The target is a four helix bundle protein from Bacillaceae, possibly one domain of a larger chain. The site is a largely helical surface that mixes nonpolar side chains with polar and charged ones.

Target sequence: MTKVENFRSFNLYNRSTDLTMTVRQATNIYKANLTEQEISILNKNAVIIPKKIAAAISQVNMKERFKKLNEAKSTLIQLEMIMLELKKRKKIDEQSWREVDDYLMEVMKLLNGYFSWISRRKPKSK

Starting binder: MSDKEIIEIIAEGLREFVKAELSPEVAKKADKLLKEFVENVDDLEEFRKGFHEIFAKFMELFS

Co-folded model of the target and the binder:
Amino acid sequence: MTKVENFRSFNLYNRSTDLTMTVRQATNIYKANLTEQEISILNKNAVIIPKKIAAAISQVNMKERFKKLNEAKSTLIQLEMIMLELKKRKKIDEQSWREVDDYLMEVMKLLNGYFSWISRRKPKSK
Amino acid sequence: MSDKEIIEIIAEGLREFVKAELSPEVAKKADKLLKEFVENVDDLEEFRKGFHEIFAKFMELFS
């Protein structure tokens, strides 16, 4: 594993954990406005993202690595859709929504950058 | 889901990452540091601060 790959994957993982913790803090702040189901779905989706990224990075098989990274991307999209709906229904304020959305966008950018970077490399043993 | 459960999940992910990327000897020391940190923190905000410091230290090991 190269120093560049380690740095990229480590940075991606670190930012995804920031997203998880920011979502959790938002659900704590707005718990009175959120149902138990909304809190559970938000925290579960937020936790799945770093779990899938960590599992993907340790995969030797590139097909399985891409699969897990795509699952993380799908979860990011789902989490953003949920957060947008909560903002539209005024269950969280604009500032809290933006703080979470900024992390969502940063993690998505890093994930897409990681995809681009690994796709330019020659395939390893699958 | 509690704050401690979230902390344990995040720490486990980092432990797996460290085991995959570092030599066995260095990985053992890093794993012990992470376990001791997680054992002594229950607050998510405190974890977040300490986690960033540990993460930065581990990034130096990859350099």
């Amino acid at each position: 594993m190269t120093k560049v790959e380690n740095f990229r994957s480590f940075n991606l993982y670190n930012r995804s954990t920031d997203l998880t913790m920011t979502v959790r803090q938002a659900t704590n702040i707005y718990k009175a406005n959120l149902t138990e189901q909304e809190i559970s779905i938000l925290n579960k989706n937020a936790v799945i993202i770093p779990k899938k990224i960590a599992a993907a990075i340790s995969q030797v098989n590139m097909k399985e690595r891409f699969k897990k990274l795509n699952e993380a991307k799908s979860t990011l999209i789902q989490l953003e859709m949920i957060m947008l709906e909560l903002k539209k229904r005024k269950k969280i304020d604009e500032q809290s929504w933006r703080e979470v959305d900024d992390y969502l966008m940063e993690v998505m950018k890093l994930l897409n950058g990681y995809f681009s970077w690994i796709s330019r490399r020659k395939p390893k043993s699958k | 889901m509690s704050d401690k459960e979230i902390i344990e999940i995040i720490a486990e992910g980092l432990r797996e990452f460290v085991k995959a990327e570092l030599s066995p000897e260095v990985a053992k020391k890093a794993d012990k540091l992470l376990k001791e940190f997680v054992e002594n923190v229950d607050d998510l905000e405190e974890f977040r601060k300490g986690f960033h410091e540990i993460f930065a230290k581990f990034m130096e090991l990859f350099s």

The 63-residue minibinder met this site mainly through helices 1 and 3. Structures and outcomes alike were computed, so these are predictions with no measured affinity behind them. Each candidate was an edit to the template, meaning the best design up to that point.

## Candidate 1: I10D

Binder I10, in helix 1, packed against target T17, T20 and M21 and had a backbone hydrogen bond to Y13. With I10D, the binder was predicted to bind far worse, and the edit was dropped. No reliable bound arrangement emerged, probably because burying a carboxylate in place of a hydrocarbon is costly.

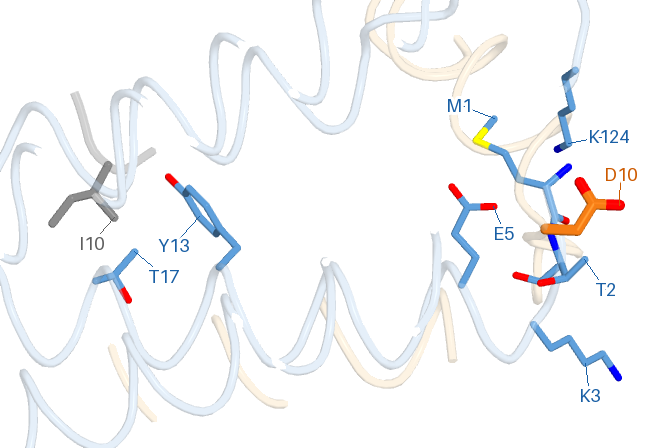
I10D laid onto the earlier design's pose, with the old side chain gray, the new one orange and target residues, including Y13 and T17, blue. In every panel, a dashed line is a polar contact in that particular model; the text counts only contacts that most of the models share.

## Candidate 2: I9V

Neighbouring I9 rested on target V47 and K51. All told, the I9V variant was predicted to bind no differently, so the template stayed. Valine kept both contacts, suggesting that isoleucine's extra carbon contributed little.

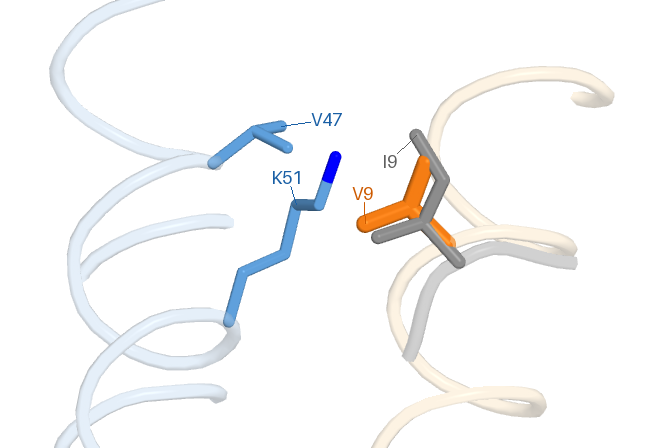
I9V with target V47 and K51.

## Candidate 3: L14R

L14, also in helix 1, lay against target F10. Predicted binding went down with L14R, and it was not kept. Arginine traded F10 for packing and a backbone hydrogen bond with target Y13, plus a hydrogen bond to N14. Binder F17 also reached Y13. The extra contacts may not have repaid the cost of placing a charge near aromatic rings.

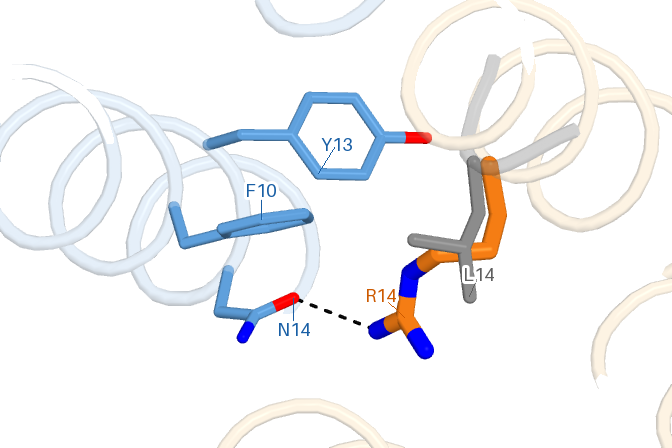
L14R with target F10, Y13 and N14.

## Candidate 4: F47Q

In helix 3, F47 packed on target M21. Carrying F47Q, the binder was expected to attach far less firmly, and the template was unchanged. The complex could not be modelled with confidence. A polar amide is presumably a poor substitute for a ring against methionine, and it may also have disturbed the binder's own packing.

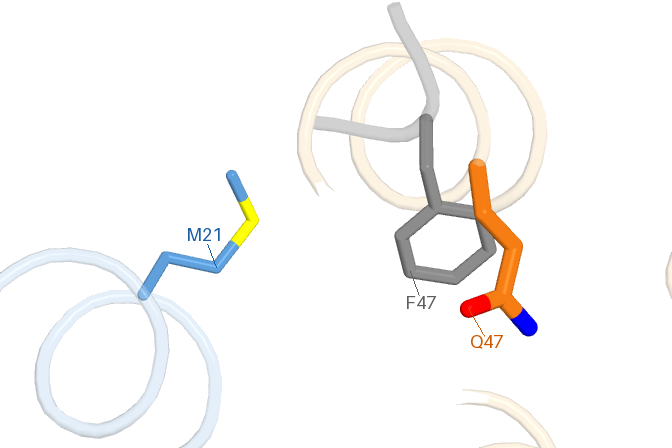
F47Q with target M21.

## Candidate 5: F55R

Further along helix 3, F55 touched target F10 and N14. The modelled interface of F55R was far better than the template's, and it became the new template.

Arginine still packed on target N14 and added hydrogen bonds to that residue's backbone and to T17, along with a salt bridge to D18. Binder M59 picked up target N11, while binder R48 lost its salt bridge to D18 and H52 its hydrogen bond there. A long, positive hydrogen bond donor seems to suit this polar patch, even with the like charge of target R15 nearby.

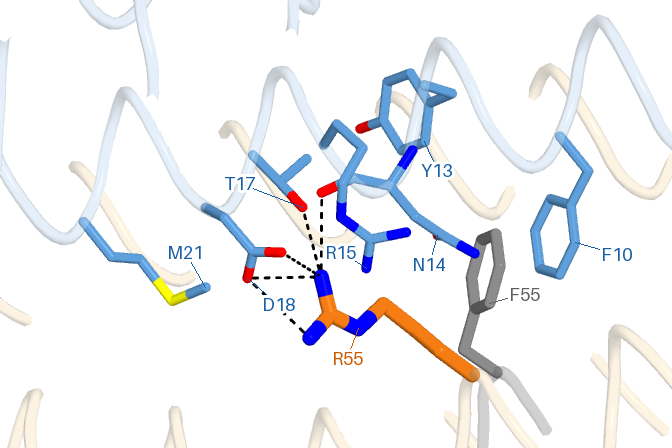
F55R with target F10, N14, R15, T17 and D18.

## Candidate 6: F62L

F62, near the binder's C-terminus, sat against target N6 and F10. With F62L, the binder was predicted to bind better, and the edit joined F55R in the template. Leucine touched the same two residues, and binder M59 lost target N11. The contacts don't explain the gain, though a smaller side chain may fit more comfortably.

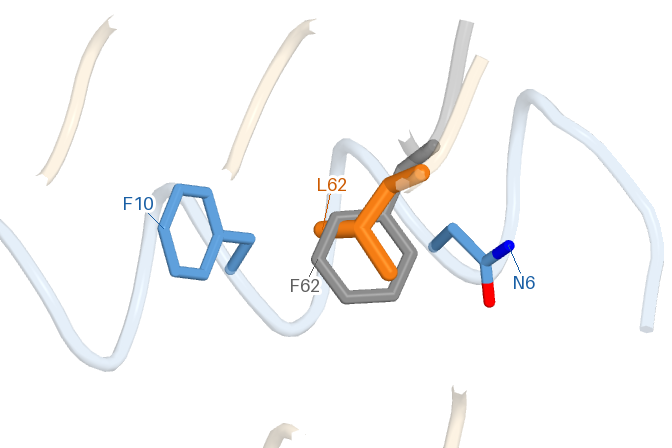
F62L with target N6 and F10.

## Candidate 7: L44Y

L44, in helix 3, now packed on target M21, R24 and Q25. Overall, the L44Y variant was computed to bind more weakly and was set aside. Tyrosine held M21 and R24 but lost Q25. Some contacts appeared elsewhere, but binder M1 lost its backbone hydrogen bond to target R24, and binder I6 left R24 and V47. The larger ring may have displaced the start of helix 1.

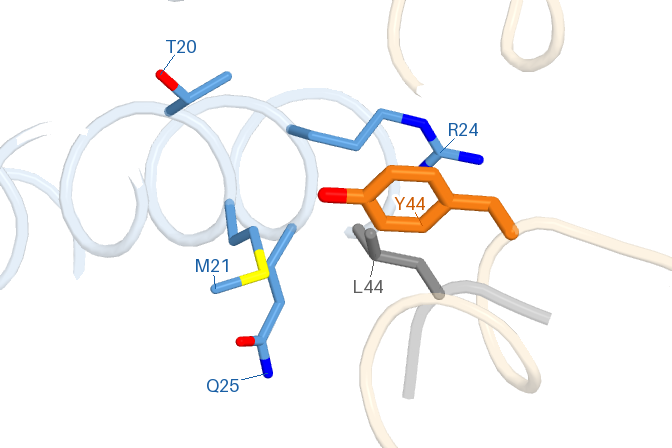
L44Y with target M21, R24 and Q25.

## Candidate 8: L62I

The recently introduced L62 contacted target N6 and F10. Predicted binding stayed put with L62I, so leucine remained. Isoleucine kept both partners, which suggests that branching mattered little at this size.

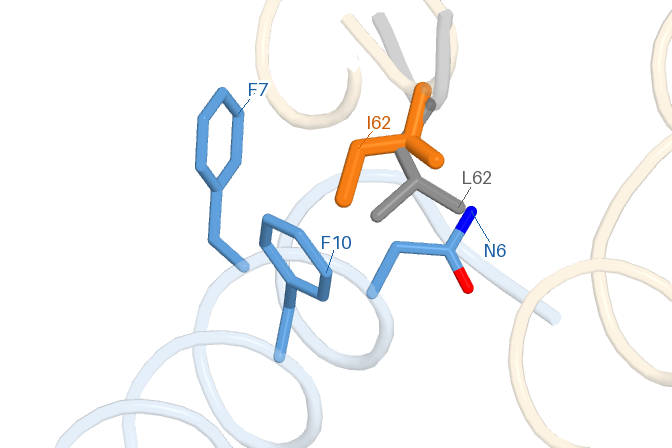
L62I with target N6, F7 and F10.

## Candidate 9: R55N

Binder R55 bonded to target N14, T17 and D18. Carrying R55N, the binder was expected to attach far less firmly, and arginine stayed. Asparagine packed on target F10 and N14 and hydrogen bonded to N14, but missed T17 and D18. Binder R48 recovered its salt bridge to D18, apparently without making up for the lost reach and charge.

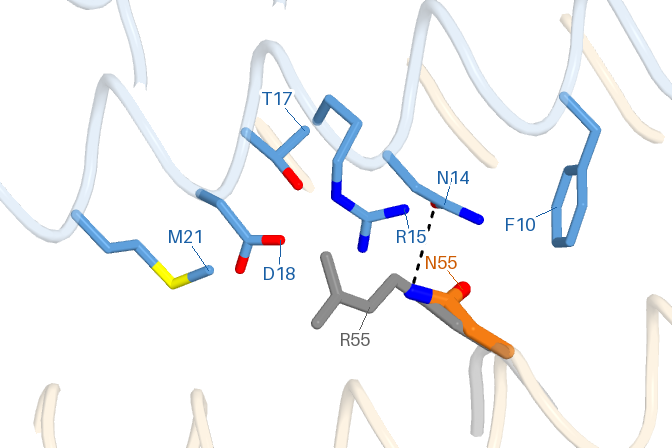
R55N with target F10, N14, T17 and D18.

## Candidate 10: F47W

Binder F47 was still resting on target M21. The predicted interface of F47W was far worse than the template's, so it was discarded. Tryptophan kept M21, but binder I10 lost it, L44 lost target Q25, and R48 lost its hydrogen bond to the target D18 backbone. The bigger ring probably crowded its neighbours. Together with F47Q, this pointed to a need for both nonpolar character and the right size.

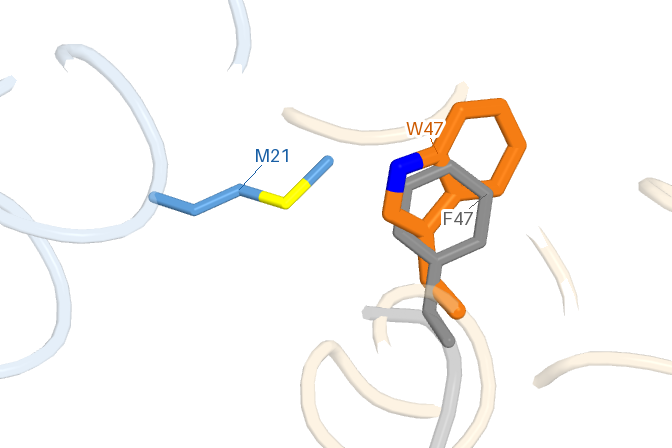
F47W with target M21.

## Candidate 11: I6A

I6, early in helix 1, packed on target R24, N43 and V47. With I6A, the binder was predicted to bind far worse, and isoleucine was retained. Alanine reached only R24, and binder I10 lost target M21 amid other shifts. A methyl group was likely too small to fill the space between those three target residues.

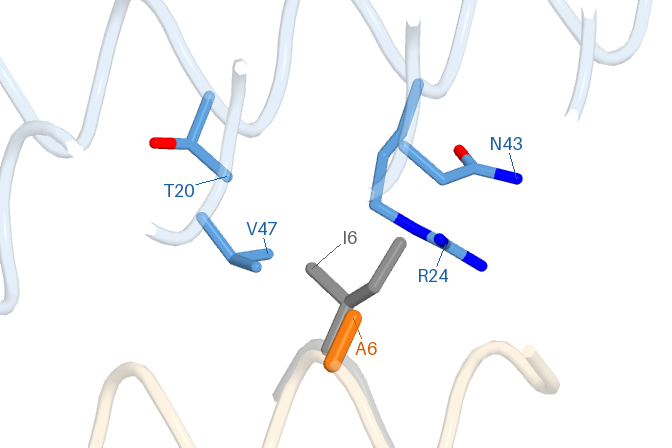
I6A with target R24, N43 and V47.

## Candidate 12: R55S

Binder R55 linked target N14, T17 and D18 while sitting close to R15. On balance, the R55S variant was modelled as binding more weakly and was not adopted. Serine touched target F10 and hydrogen bonded to N14, while binder R48 and H52 regained their bonds to D18. Like asparagine, it fell short of T17 and D18, so polarity alone seemed insufficient. The contacts don't clearly explain why serine fared less badly.

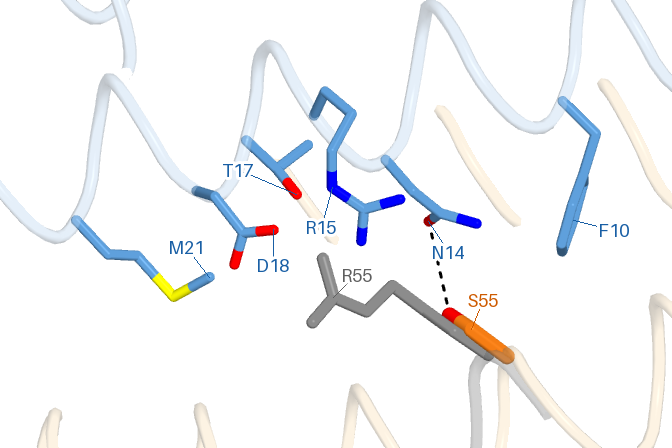
R55S with target F10, N14, T17 and D18.

## Candidate 13: L44T

Binder L44 spanned target M21, R24 and Q25. Computed binding fell with L44T, leaving the template as it was. Threonine kept only R24, and helix 1 lost contacts with target M21, R24 and V47. With both a larger and a smaller replacement unsettling that helix, leucine may have been setting the spacing.

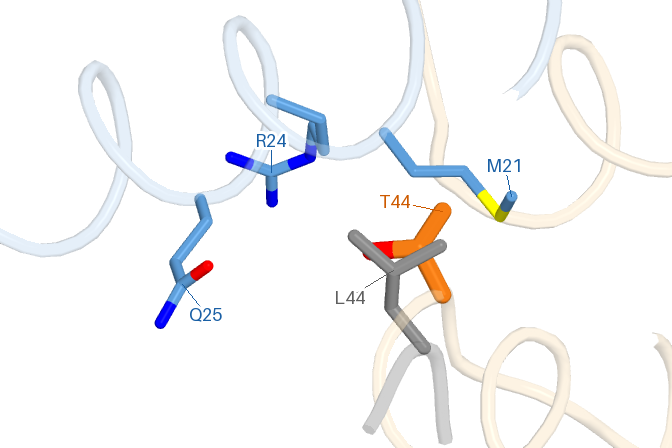
L44T with target M21, R24 and Q25.

## Candidate 14: G13S

G13, in helix 1, only grazed target Y13 and A54. Carrying G13S, the binder was expected to attach more firmly, and this became the template.

Serine hydrogen bonded to target Y13 and packed on Y13 and K51. Binder E16 gained target A55 and binder F17 gained Y13 and A54, although L44 lost target M21. A small hydroxyl side chain plausibly filled a gap and settled this stretch of helix against the target.

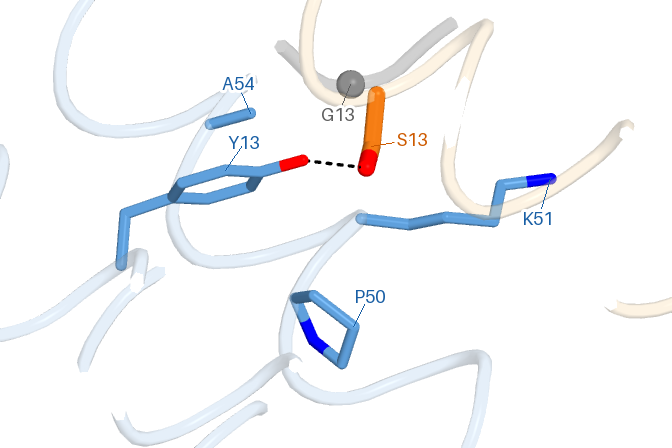
G13S with target Y13, K51 and A54.

## Candidate 15: L14A

Binder L14 now packed on target F10 and Y13, with a backbone hydrogen bond to Y13. The predicted interface of L14A was about equal to the template's, so leucine stayed. Alanine lost F10 but kept both Y13 interactions, and binder E21 picked up target S9 and F10. Bulk seemed dispensable here, so arginine's earlier penalty more likely came from its charge or length than from losing leucine.

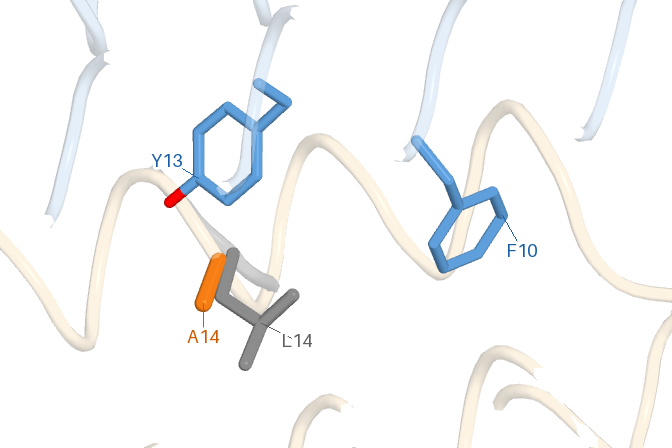
L14A with target F10 and Y13.

## Candidate 16: S2T

S2, in the binder's N-terminal loop, only brushed target R24. With S2T, the binder was predicted to bind about equally well, and the edit was not carried forward. Threonine stayed just as peripheral, presumably leaving its extra methyl group little to do.

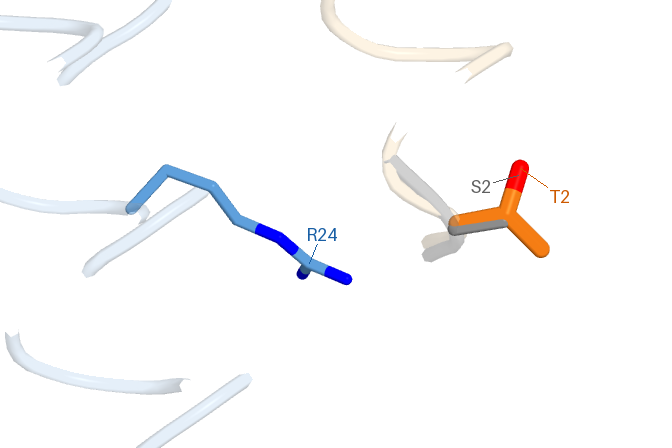
S2T with target R24.

## Candidate 17: S13W

Binder S13 hydrogen bonded to target Y13 and packed on Y13 and K51. All told, the S13W variant was predicted to bind far more weakly, so serine remained. Tryptophan touched target Y13, A54 and I57 but lost the hydrogen bond and K51. Binder I6 came away from target N43 and V47, and E16 from A55. A space that suited serine probably could not take an indole without shifting helix 1.

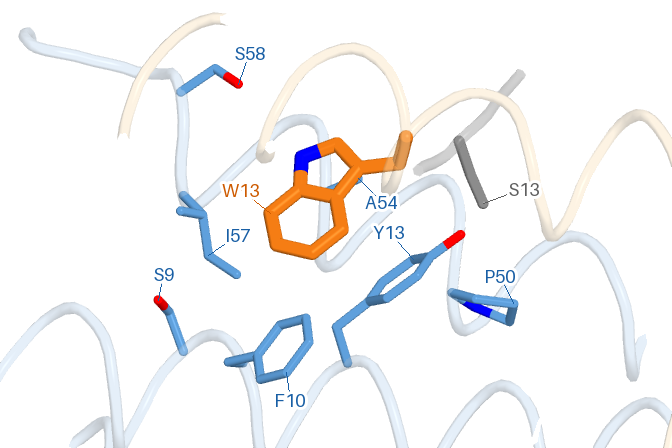
S13W with target Y13, A54 and I57.

## Candidate 18: D3H

D3, at the start of helix 1, formed a salt bridge with target R24 and a hydrogen bond with N28. Predicted binding dropped steeply with D3H, and it was rejected. Histidine merely packed on R24, and binder M1 lost its backbone hydrogen bond to that residue. The negative charge had likely helped to anchor this end of the binder.

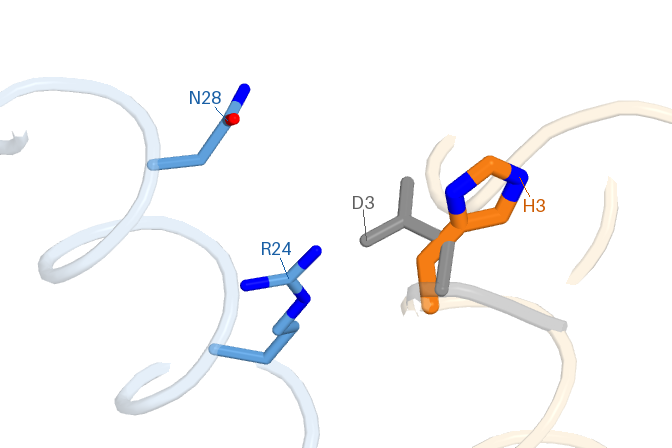
D3H with target R24 and N28.

## What this target wants

The best design overall was G13S/F55R/F62L, predicted to bind far better than the start and modelled with a confident interface.

Final binder: MSDKEIIEIIAESLREFVKAELSPEVAKKADKLLKEFVENVDDLEEFRKGFHEIRAKFMELLS

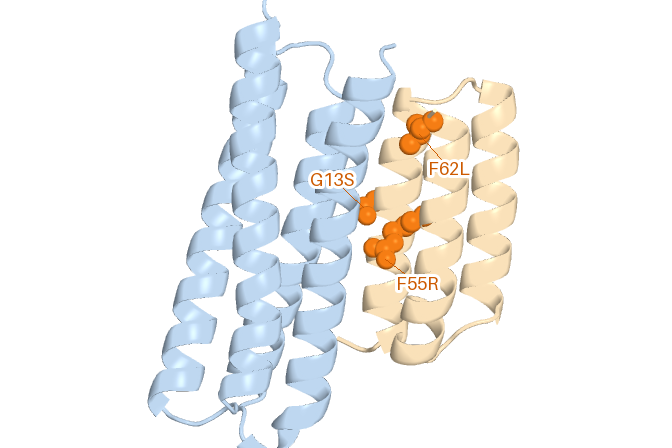
The final complex, with the target pale blue, the binder pale orange and the side chains of G13S, F55R and F62L as orange spheres.

The predictions favored well-fitted nonpolar side chains at binder positions 6, 10, 44 and 47: isoleucine against target R24, N43 and V47, isoleucine against T17 and T20, leucine against R24 and Q25, and phenylalanine against M21. They also favored two complementary charges, aspartate at binder position 3 for target R24 and arginine at 55 for target D18. A small hydrogen bonding residue suited position 13 beside target Y13, and leucine or isoleucine suited 62 beside target F10. Binder F17 and R48 made extensive contacts but were never varied, while positions 2, 9 and 14 tolerated threonine, valine and alanine respectively.

The changes to avoid, by the same predictions, were polar side chains at 10 or 47, arginine at 14, larger rings at 13, 44 or 47, smaller residues at 6 or 44, and giving up the charge at 3 or the charge and reach at 55.